# Reading a Helical Minibinder Against a STAS Domain-Containing Protein

The target is a STAS domain-containing protein from Micromonosporaceae.

Target sequence: MTEATVGVETGPDGSLIIQPHGILGADDAVELRRALVDAVRHVRPLRLILDLHDVQGLDPINVGTLAAACHLGDDHKVAVFLDNSSAAVAGQLTAAGVPHHRLRGVSSPHPASSGLSHPAASASASGASPSAGAAAGVVARPCDEPGF

Starting binder, the first template: SNLDDEEIELLEFALKQYRIVQKNLDRYRKAAAEEENPEISKIIEMLEEMKEQIKEELEEELEKMKNN

Every structure and binding effect discussed here is inferred by computation; none has been observed in an experiment.

## Leucine 10 to serine, leucine 47 to glycine

Assume leucine 10 to serine, in the binder's first helix, and leucine 47 to glycine, in its second, were introduced together. Is binding to the target predicted to drop?

Result: Yes, it is predicted to drop plainly, and the template stays. Leu10 lies against the target's Arg33 and Val37, while Leu47 makes only glancing contact with Ala95 and Ala96. The variant has no reliable modelled pose. Both substitutions trim nonpolar bulk, a plausible cost, but their shares cannot be separated.

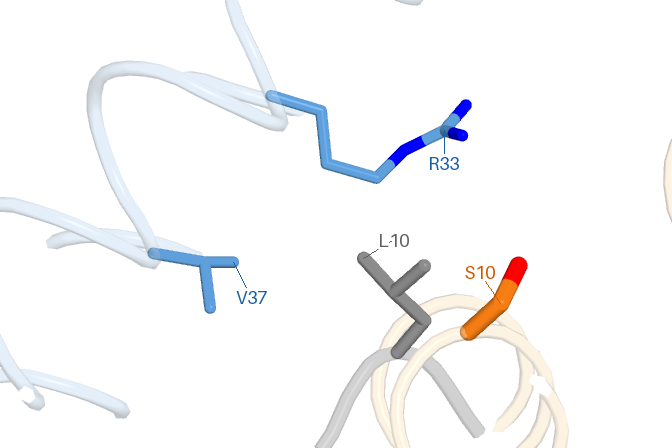
Leucine 10 to serine in close-up, with the old side chain gray, the new one orange, and the target's Arg33 and Val37 blue. Dashes in these pictures mark polar contacts in a single prediction; a bond that most other predictions lack is treated as absent in the text.

## Methionine 46 to asparagine, isoleucine 54 to methionine

A colleague thinks that this variant, with both substitutions in helix 2, binds the target more poorly than the template. Is that so?

Result: Yes, the colleague is right: binding is predicted to be plainly weaker, and the template is kept. Met46 rests on the target's Pro60 and Gln92, and Ile54 on Ile61. The new contacts cannot be read with confidence. Polar asparagine probably suits the nonpolar surface of Pro60 less well than methionine, though the second substitution may contribute.

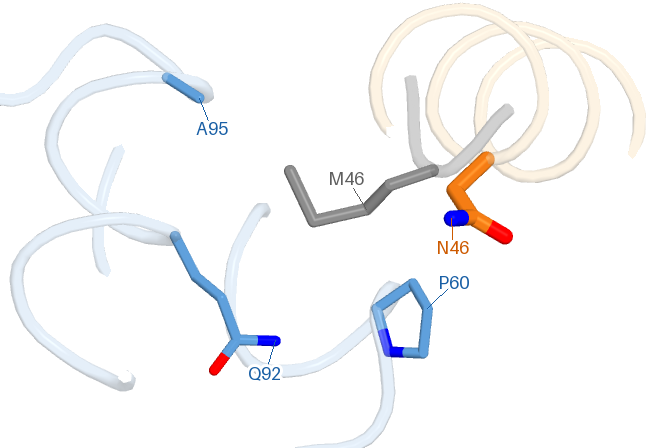
Methionine 46 to asparagine, laid onto the earlier pose, with the target's Pro60, Gln92 and Ala95.

## Phenylalanine 13 to tryptophan, glutamate 57 to leucine

Summarise the binding consequence of pairing phenylalanine 13 to tryptophan, in helix 1, with glutamate 57 to leucine, in helix 2.

Result: Essentially unaltered predicted binding, so the template does not change. Phe13 sits among the target's Arg33, Val37, Thr65, Ala68, Ala69 and Leu72; Trp13 keeps all of these and adds Leu36. Glu57 has a salt bridge to Arg33, which Leu57 replaces with simple contact. The pose shifts too. Perhaps the larger aromatic ring offsets the lost charge pair.

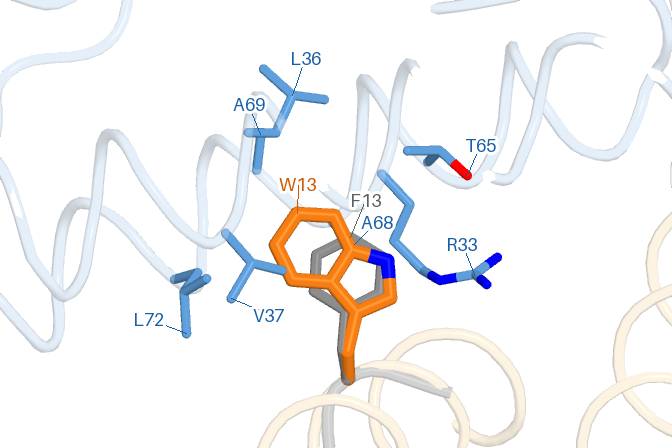
Phenylalanine 13 to tryptophan, with the old binder laid onto the new pose and the target's Arg33, Leu36, Val37, Thr65, Ala68, Ala69 and Leu72.

## Leucine 10 to glutamine, glutamine 17 to serine

Assume leucine 10 to glutamine and glutamine 17 to serine, both in helix 1, were introduced. Is binding predicted to drop?

Result: No, it is predicted to rise plainly, and both substitutions enter the template. Gln10 still touches the target's Arg33 and Val37, and adds contact with Arg34 and a hydrogen bond to Arg33. At position 17, the contact with Gly64 and Ala68 thins to a graze. A polar side chain beside arginines is a likely benefit, but the pair was tested only together.

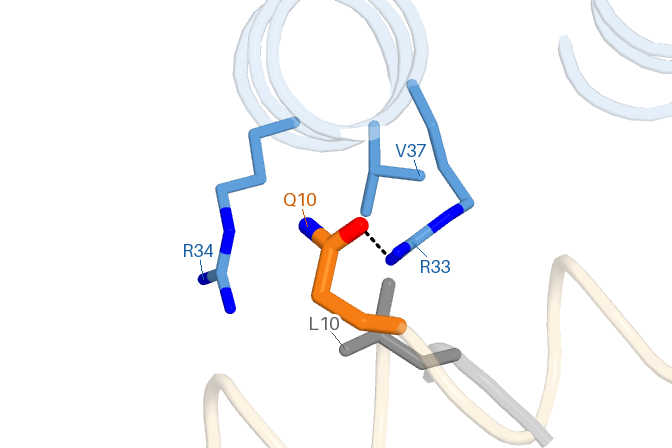
Leucine 10 to glutamine beside the target's Arg33, Arg34 and Val37.

## Glutamine 10 to arginine, glutamate 49 to aspartate

Is it true, as a colleague suspects, that this variant, changed in helix 1 and helix 2, binds more poorly than the template?

Result: Yes, predicted binding is far weaker, and the template stands. Gln10 has its hydrogen bond to the target's Arg33 and lies along Arg34 and Val37; Glu49 rests on Pro60. No dependable pose shows what replaces them. Arginine at position 10 would bring positive charge towards two target arginines, so repulsion is a reasonable suspicion. The aspartate's share is unknown.

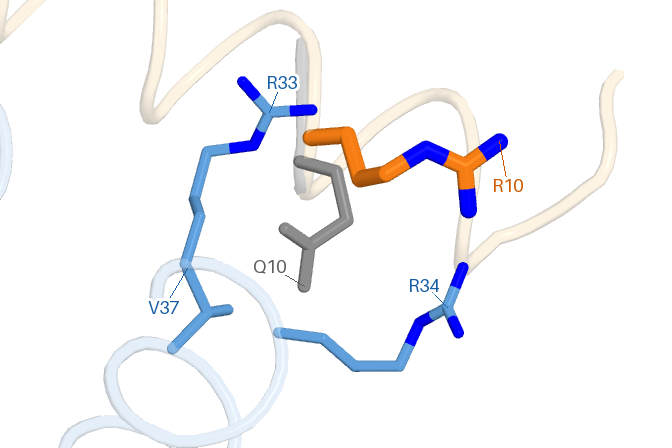
Glutamine 10 to arginine, with the target's Arg33, Arg34 and Val37.

## Tyrosine 18 to arginine, glutamate 57 to phenylalanine

Summarise the binding consequence of tyrosine 18 to arginine, in helix 1, with glutamate 57 to phenylalanine, in helix 2.

Result: Plainly reduced predicted binding; the template is retained. Tyr18 has no steady contact with the target. Glu57 forms a salt bridge with Arg33 and touches Ile61. Since the variant's pose is unreliable, the contacts do not settle which substitution does the harm, and phenylalanine at position 57 should not be blamed on this evidence.

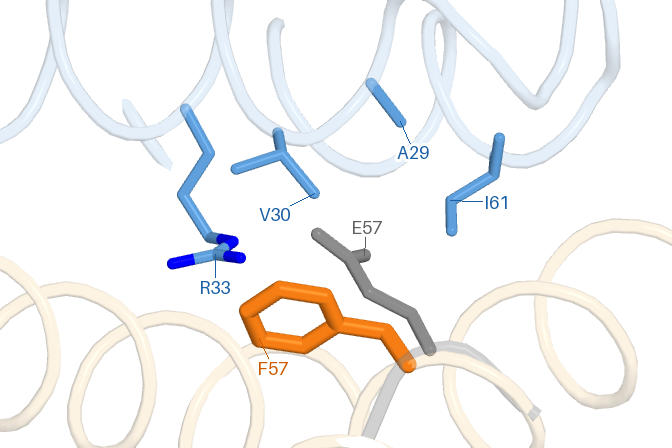
Glutamate 57 to phenylalanine, laid onto the earlier pose, near the target's Ala29, Val30, Arg33 and Ile61.

## Glutamine 10 to tryptophan, glutamate 49 to valine

Assume glutamine 10 to tryptophan, in helix 1, and glutamate 49 to valine, in helix 2, were introduced. Is binding predicted to drop?

Result: Yes, it is predicted to drop a long way, leaving the template as it is. At stake are Gln10's hydrogen bond to the target's Arg33, its contacts with Arg34 and Val37, and Glu49's contact with Pro60. The new pose is not trustworthy. Tryptophan lacks glutamine's amide and is much bulkier, which may not suit this spot, but valine could share the blame.

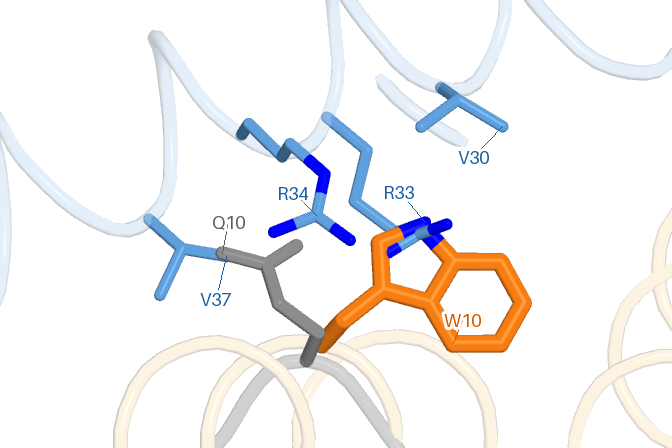
Glutamine 10 to tryptophan, laid onto the earlier pose, with the target's Val30, Arg33, Arg34 and Val37.

## Methionine 46 to asparagine, glutamate 61 to tyrosine

A colleague expects this variant, with both changes in helix 2, to bind more poorly than the template. Do you agree?

Result: Yes, binding is predicted to be far weaker, and the template is unchanged. Met46 covers the target's Pro60 and Gln92, while Glu61 pairs its negative charge with Arg33. Tyrosine cannot supply that charge, and asparagine is again less suited to a nonpolar contact. Either loss could matter; without a reliable pose, neither can be singled out.

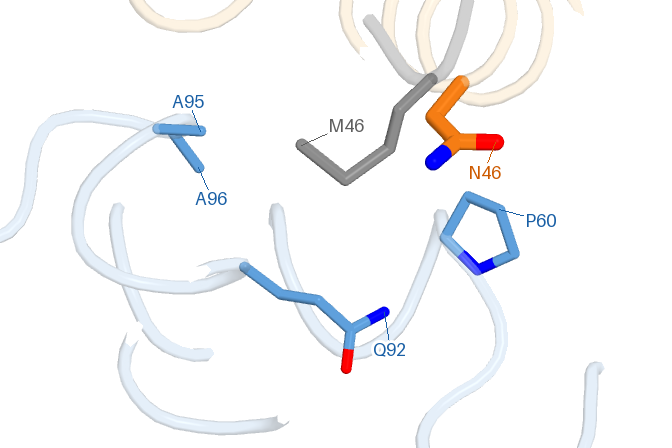
Methionine 46 to asparagine near the target's Pro60, Gln92, Ala95 and Ala96.

## Serine 17 to arginine, glutamate 49 to aspartate, glutamine 53 to phenylalanine

Summarise the binding consequence of this variant, which changes one residue in helix 1 and two in helix 2.

Result: Greatly reduced predicted binding, and the template remains. Ser17 only grazes the target's Gly64 and Ala68, and Glu49 touches Pro60. Gln53 lies on Ile61 and hydrogen-bonds to its backbone. Phenylalanine has no polar group to keep that bond, a likely cost, but the pose is uncertain and three substitutions are entangled.

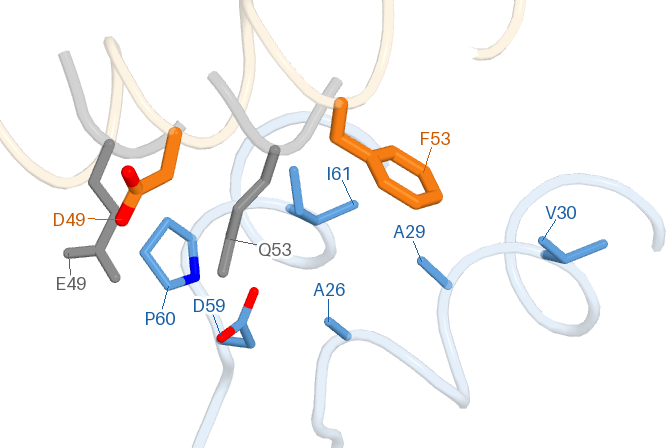
Glutamine 53 to phenylalanine and glutamate 49 to aspartate, with the target's Ala26, Ala29, Val30, Asp59, Pro60 and Ile61.

## Glutamate 6 to threonine, asparagine 24 to glutamine

Assume glutamate 6 to threonine and asparagine 24 to glutamine, both in helix 1, were introduced. Is binding predicted to drop?

Result: No, it is predicted to rise by a large margin, and both substitutions join the template. Position 6 gives up a salt bridge with the target's Arg34 and gains no steady contact. Asn24 hydrogen-bonds to the backbone of Ala96; Gln24 bonds instead to that of Ala95 and lies against Ala96 and Gly97. Glutamine's extra length may help it reach this stretch, though the pair was not separated.

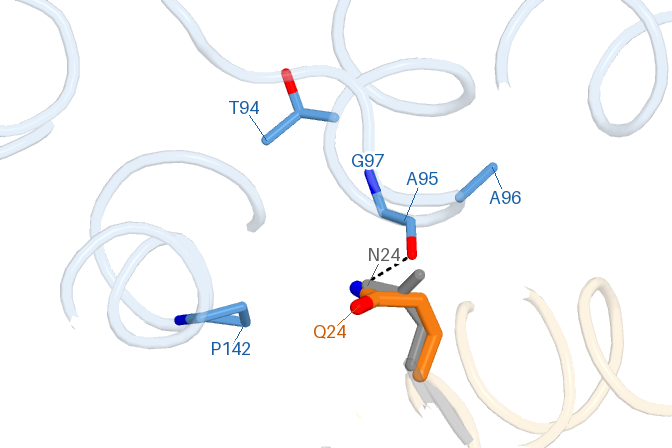
Asparagine 24 to glutamine, with the old binder laid onto the new pose and the target's Thr94, Ala95, Ala96, Gly97 and Pro142.

## Phenylalanine 13 to methionine, leucine 47 to isoleucine

Does this variant, changed in helix 1 and helix 2, bind more poorly than the template, as a colleague believes?

Result: Yes, predicted binding is far weaker, so the template holds. Met13 keeps most of the contacts of Phe13 but loses the target's Leu72. Ile47 still grazes Ala95 but no longer Ala96. Elsewhere, Tyr28 and Ile43 leave Ala95, and Met46 leaves Pro60, while Glu9 gains Val37. Losing the aromatic ring may matter, but the wider losses cannot be assigned to one substitution.

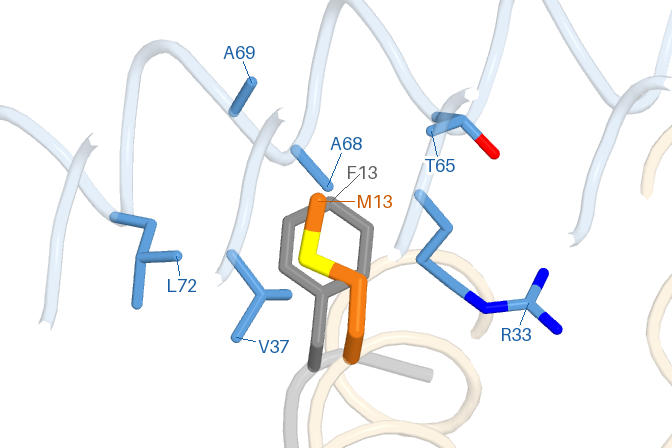
Phenylalanine 13 to methionine among the target's Arg33, Val37, Thr65, Ala68, Ala69 and Leu72.

## Asparagine 37 to tyrosine, isoleucine 43 to valine, leucine 47 to phenylalanine

Summarise the binding consequence of this variant, with one substitution in the loop between the helices and two in helix 2.

Result: Greatly reduced predicted binding; the template is kept. Asn37 has no steady target contact, Ile43 rests on the target's Ala95, and Leu47 grazes Ala95 and Ala96. Phenylalanine may be too bulky beside those alanines, but with no dependable pose this remains a guess.

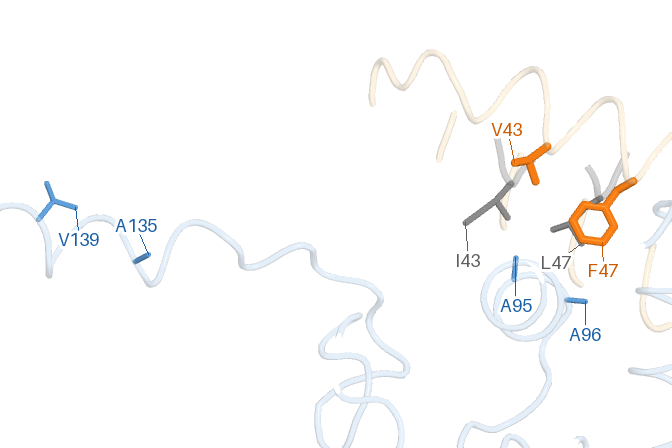
Leucine 47 to phenylalanine and isoleucine 43 to valine, with the target's Ala95, Ala96, Ala135 and Val139.

## Glutamate 9 to serine, glutamate 12 to glutamine

Assume glutamate 9 to serine and glutamate 12 to glutamine, both in helix 1, were introduced. Is binding predicted to drop?

Result: Yes, it is predicted to drop sharply, and the template stays. Both glutamates form salt bridges with the target's Arg41, and Glu9 also hydrogen-bonds to His42. Ser9 merely touches Arg41, and Gln12 offers it a hydrogen bond without a charge. Removing two negative charges beside an arginine is a likely cause, shared between them.

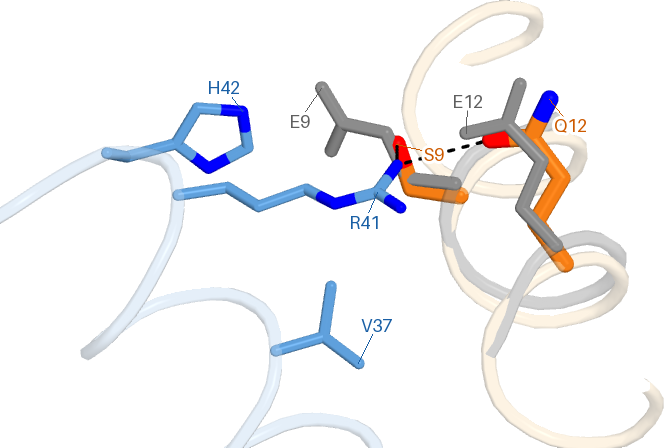
Glutamate 9 to serine and glutamate 12 to glutamine, with the target's Val37, Arg41 and His42.

## Glutamate 9 to phenylalanine, glutamine 24 to lysine, leucine 47 to isoleucine

Would you side with a colleague who says this variant, with two changes in helix 1 and one in helix 2, binds more poorly than the template?

Result: Yes, binding is predicted to be far weaker, and the template persists. Glu9 brings its salt bridge to the target's Arg41 and its bond to His42; Gln24 bonds to the backbone of Ala95; Leu47 grazes Ala95 and Ala96. Phenylalanine cannot replace the charge at position 9, a probable loss, but the pose is unreliable and the other substitutions may also hurt.

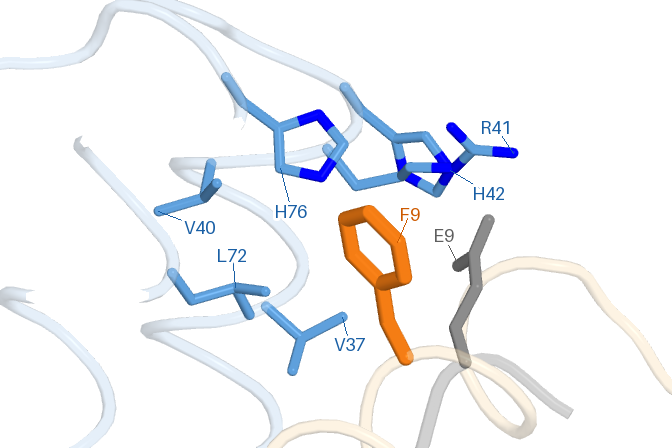
Glutamate 9 to phenylalanine near the target's Val37, Val40, Arg41, His42, Leu72 and His76.

## Lysine 16 to glutamine, isoleucine 40 to methionine

Summarise the binding consequence of lysine 16 to glutamine, in helix 1, with isoleucine 40 to methionine, in helix 2.

Result: Plainly reduced predicted binding, with the template unchanged. Lys16 pairs with the target's Asp75 and lies along His71 and Leu72; Gln16 holds none of these contacts steadily. Position 40 has no steady target contact before or after. The lost charge pair is therefore the likelier explanation, though not an isolated one.

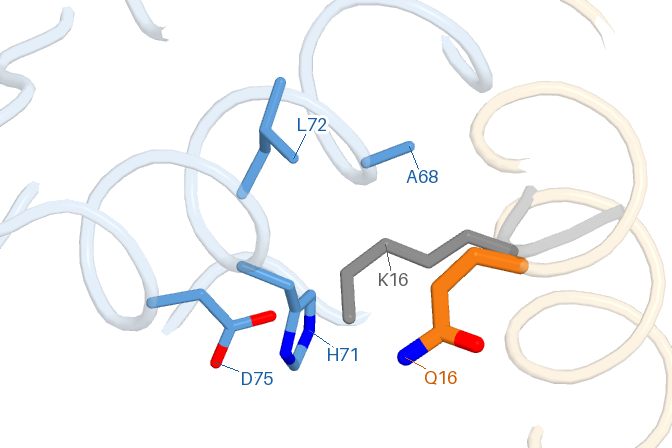
Lysine 16 to glutamine, with the target's Ala68, His71, Leu72 and Asp75.

## Lysine 16 to isoleucine, arginine 27 to isoleucine, methionine 50 to tryptophan

Assume these three substitutions, two in helix 1 and the last in helix 2, were introduced. Is binding predicted to drop?

Result: Yes, it is predicted to drop far, and the template survives. Ile16 keeps the target's His71 and Leu72 and adds Ala68, but loses the salt bridge to Asp75. Ile27 gains Ala95. Met50 touches Pro60, Val63, Gly64 and Ala96; Trp50 touches only Ile61. The pose shifts, Gln10 leaves its arginines, and Glu12 nears the like-charged Asp75. Lost charge pairing at position 16 may contribute, but tryptophan 50 cannot be judged alone.

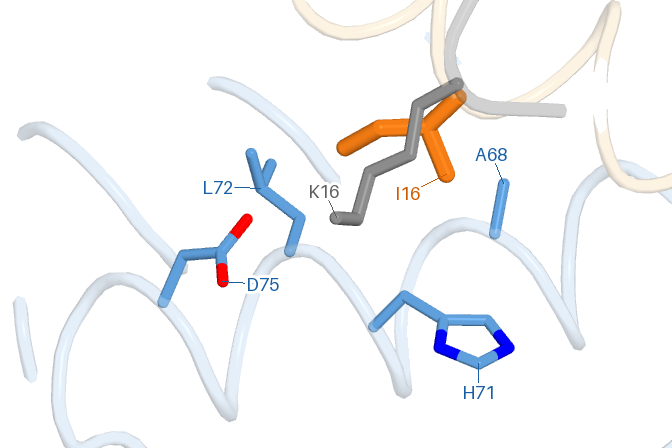
Lysine 16 to isoleucine, with the target's Ala68, His71, Leu72 and Asp75.

## Alanine 14 to leucine, methionine 50 to tryptophan, glutamate 57 to phenylalanine

A colleague thinks this variant, with one change in helix 1 and two in helix 2, binds more poorly than the template. What is your opinion?

Result: No, it is predicted to bind plainly more strongly, and all three substitutions are carried forward. Leu14 newly touches the target's Arg33. Trp50 keeps Pro60, Gly64 and Ala96 and swaps Val63 for Ile61. Phe57 gives up its salt bridge with Arg33 but lies against Ala29, Val30 and Ile61. Glu7 gains a salt bridge with Arg34, while Gln10 loses some contact. Added nonpolar surface probably helps, as a set.

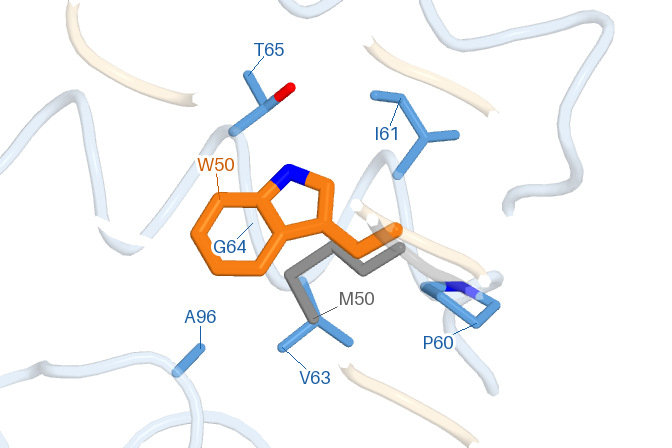
Methionine 50 to tryptophan, with the target's Pro60, Ile61, Val63, Gly64, Thr65 and Ala96.

## The best design

This last variant is the overall best, and is predicted to bind far more strongly than the starting design.

Final binder: SNLDDTEIEQLEFLLKSYRIVQKQLDRYRKAAAEEENPEISKIIEMLEEWKEQIKEFLEEELEKMKNN

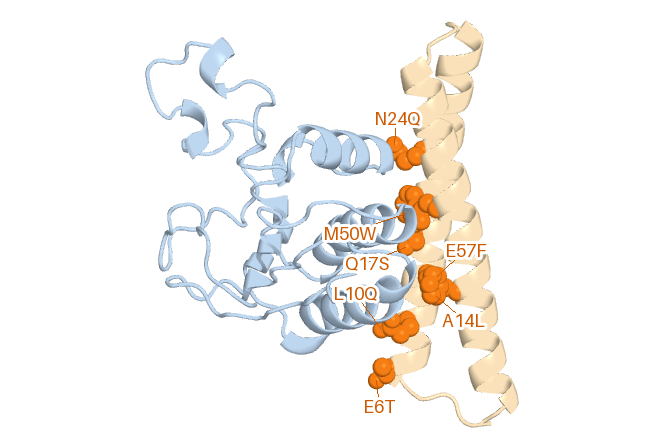
The whole final complex, with the target pale blue, the binder pale orange, and the side chains that differ from the start shown as orange spheres.

## What this target wants from a binder

Along helix 1, the predictions favor charges that complement the target's. Glutamates at 9 and 12 face Arg41, and lysine at 16 faces Asp75; every variant that removes these charges is predicted to be weaker, though always with company. Position 10 favors glutamine beside Arg33 and Arg34, over serine, arginine or tryptophan. Position 13 favors a large aromatic side chain: tryptophan holds level, methionine does not. Glutamine at 24 suits the stretch from Ala95 to Gly97.

Along helix 2, the predictions favor nonpolar cover for Pro60 and Ile61. Methionine at 46 looks preferable to asparagine. Tryptophan at 50 and phenylalanine at 57 succeed together, yet each also appears in a weaker variant, so their benefit depends on context. Leucine at 47, glutamate at 49 and 61, and glutamine at 53 are best left alone until tested singly.

What to avoid, then, is positive charge near the target's arginines, lost charge pairs at Arg41 and Asp75, and polar replacements over Pro60. Because every variant combines substitutions, these remain predicted preferences, not proven rules.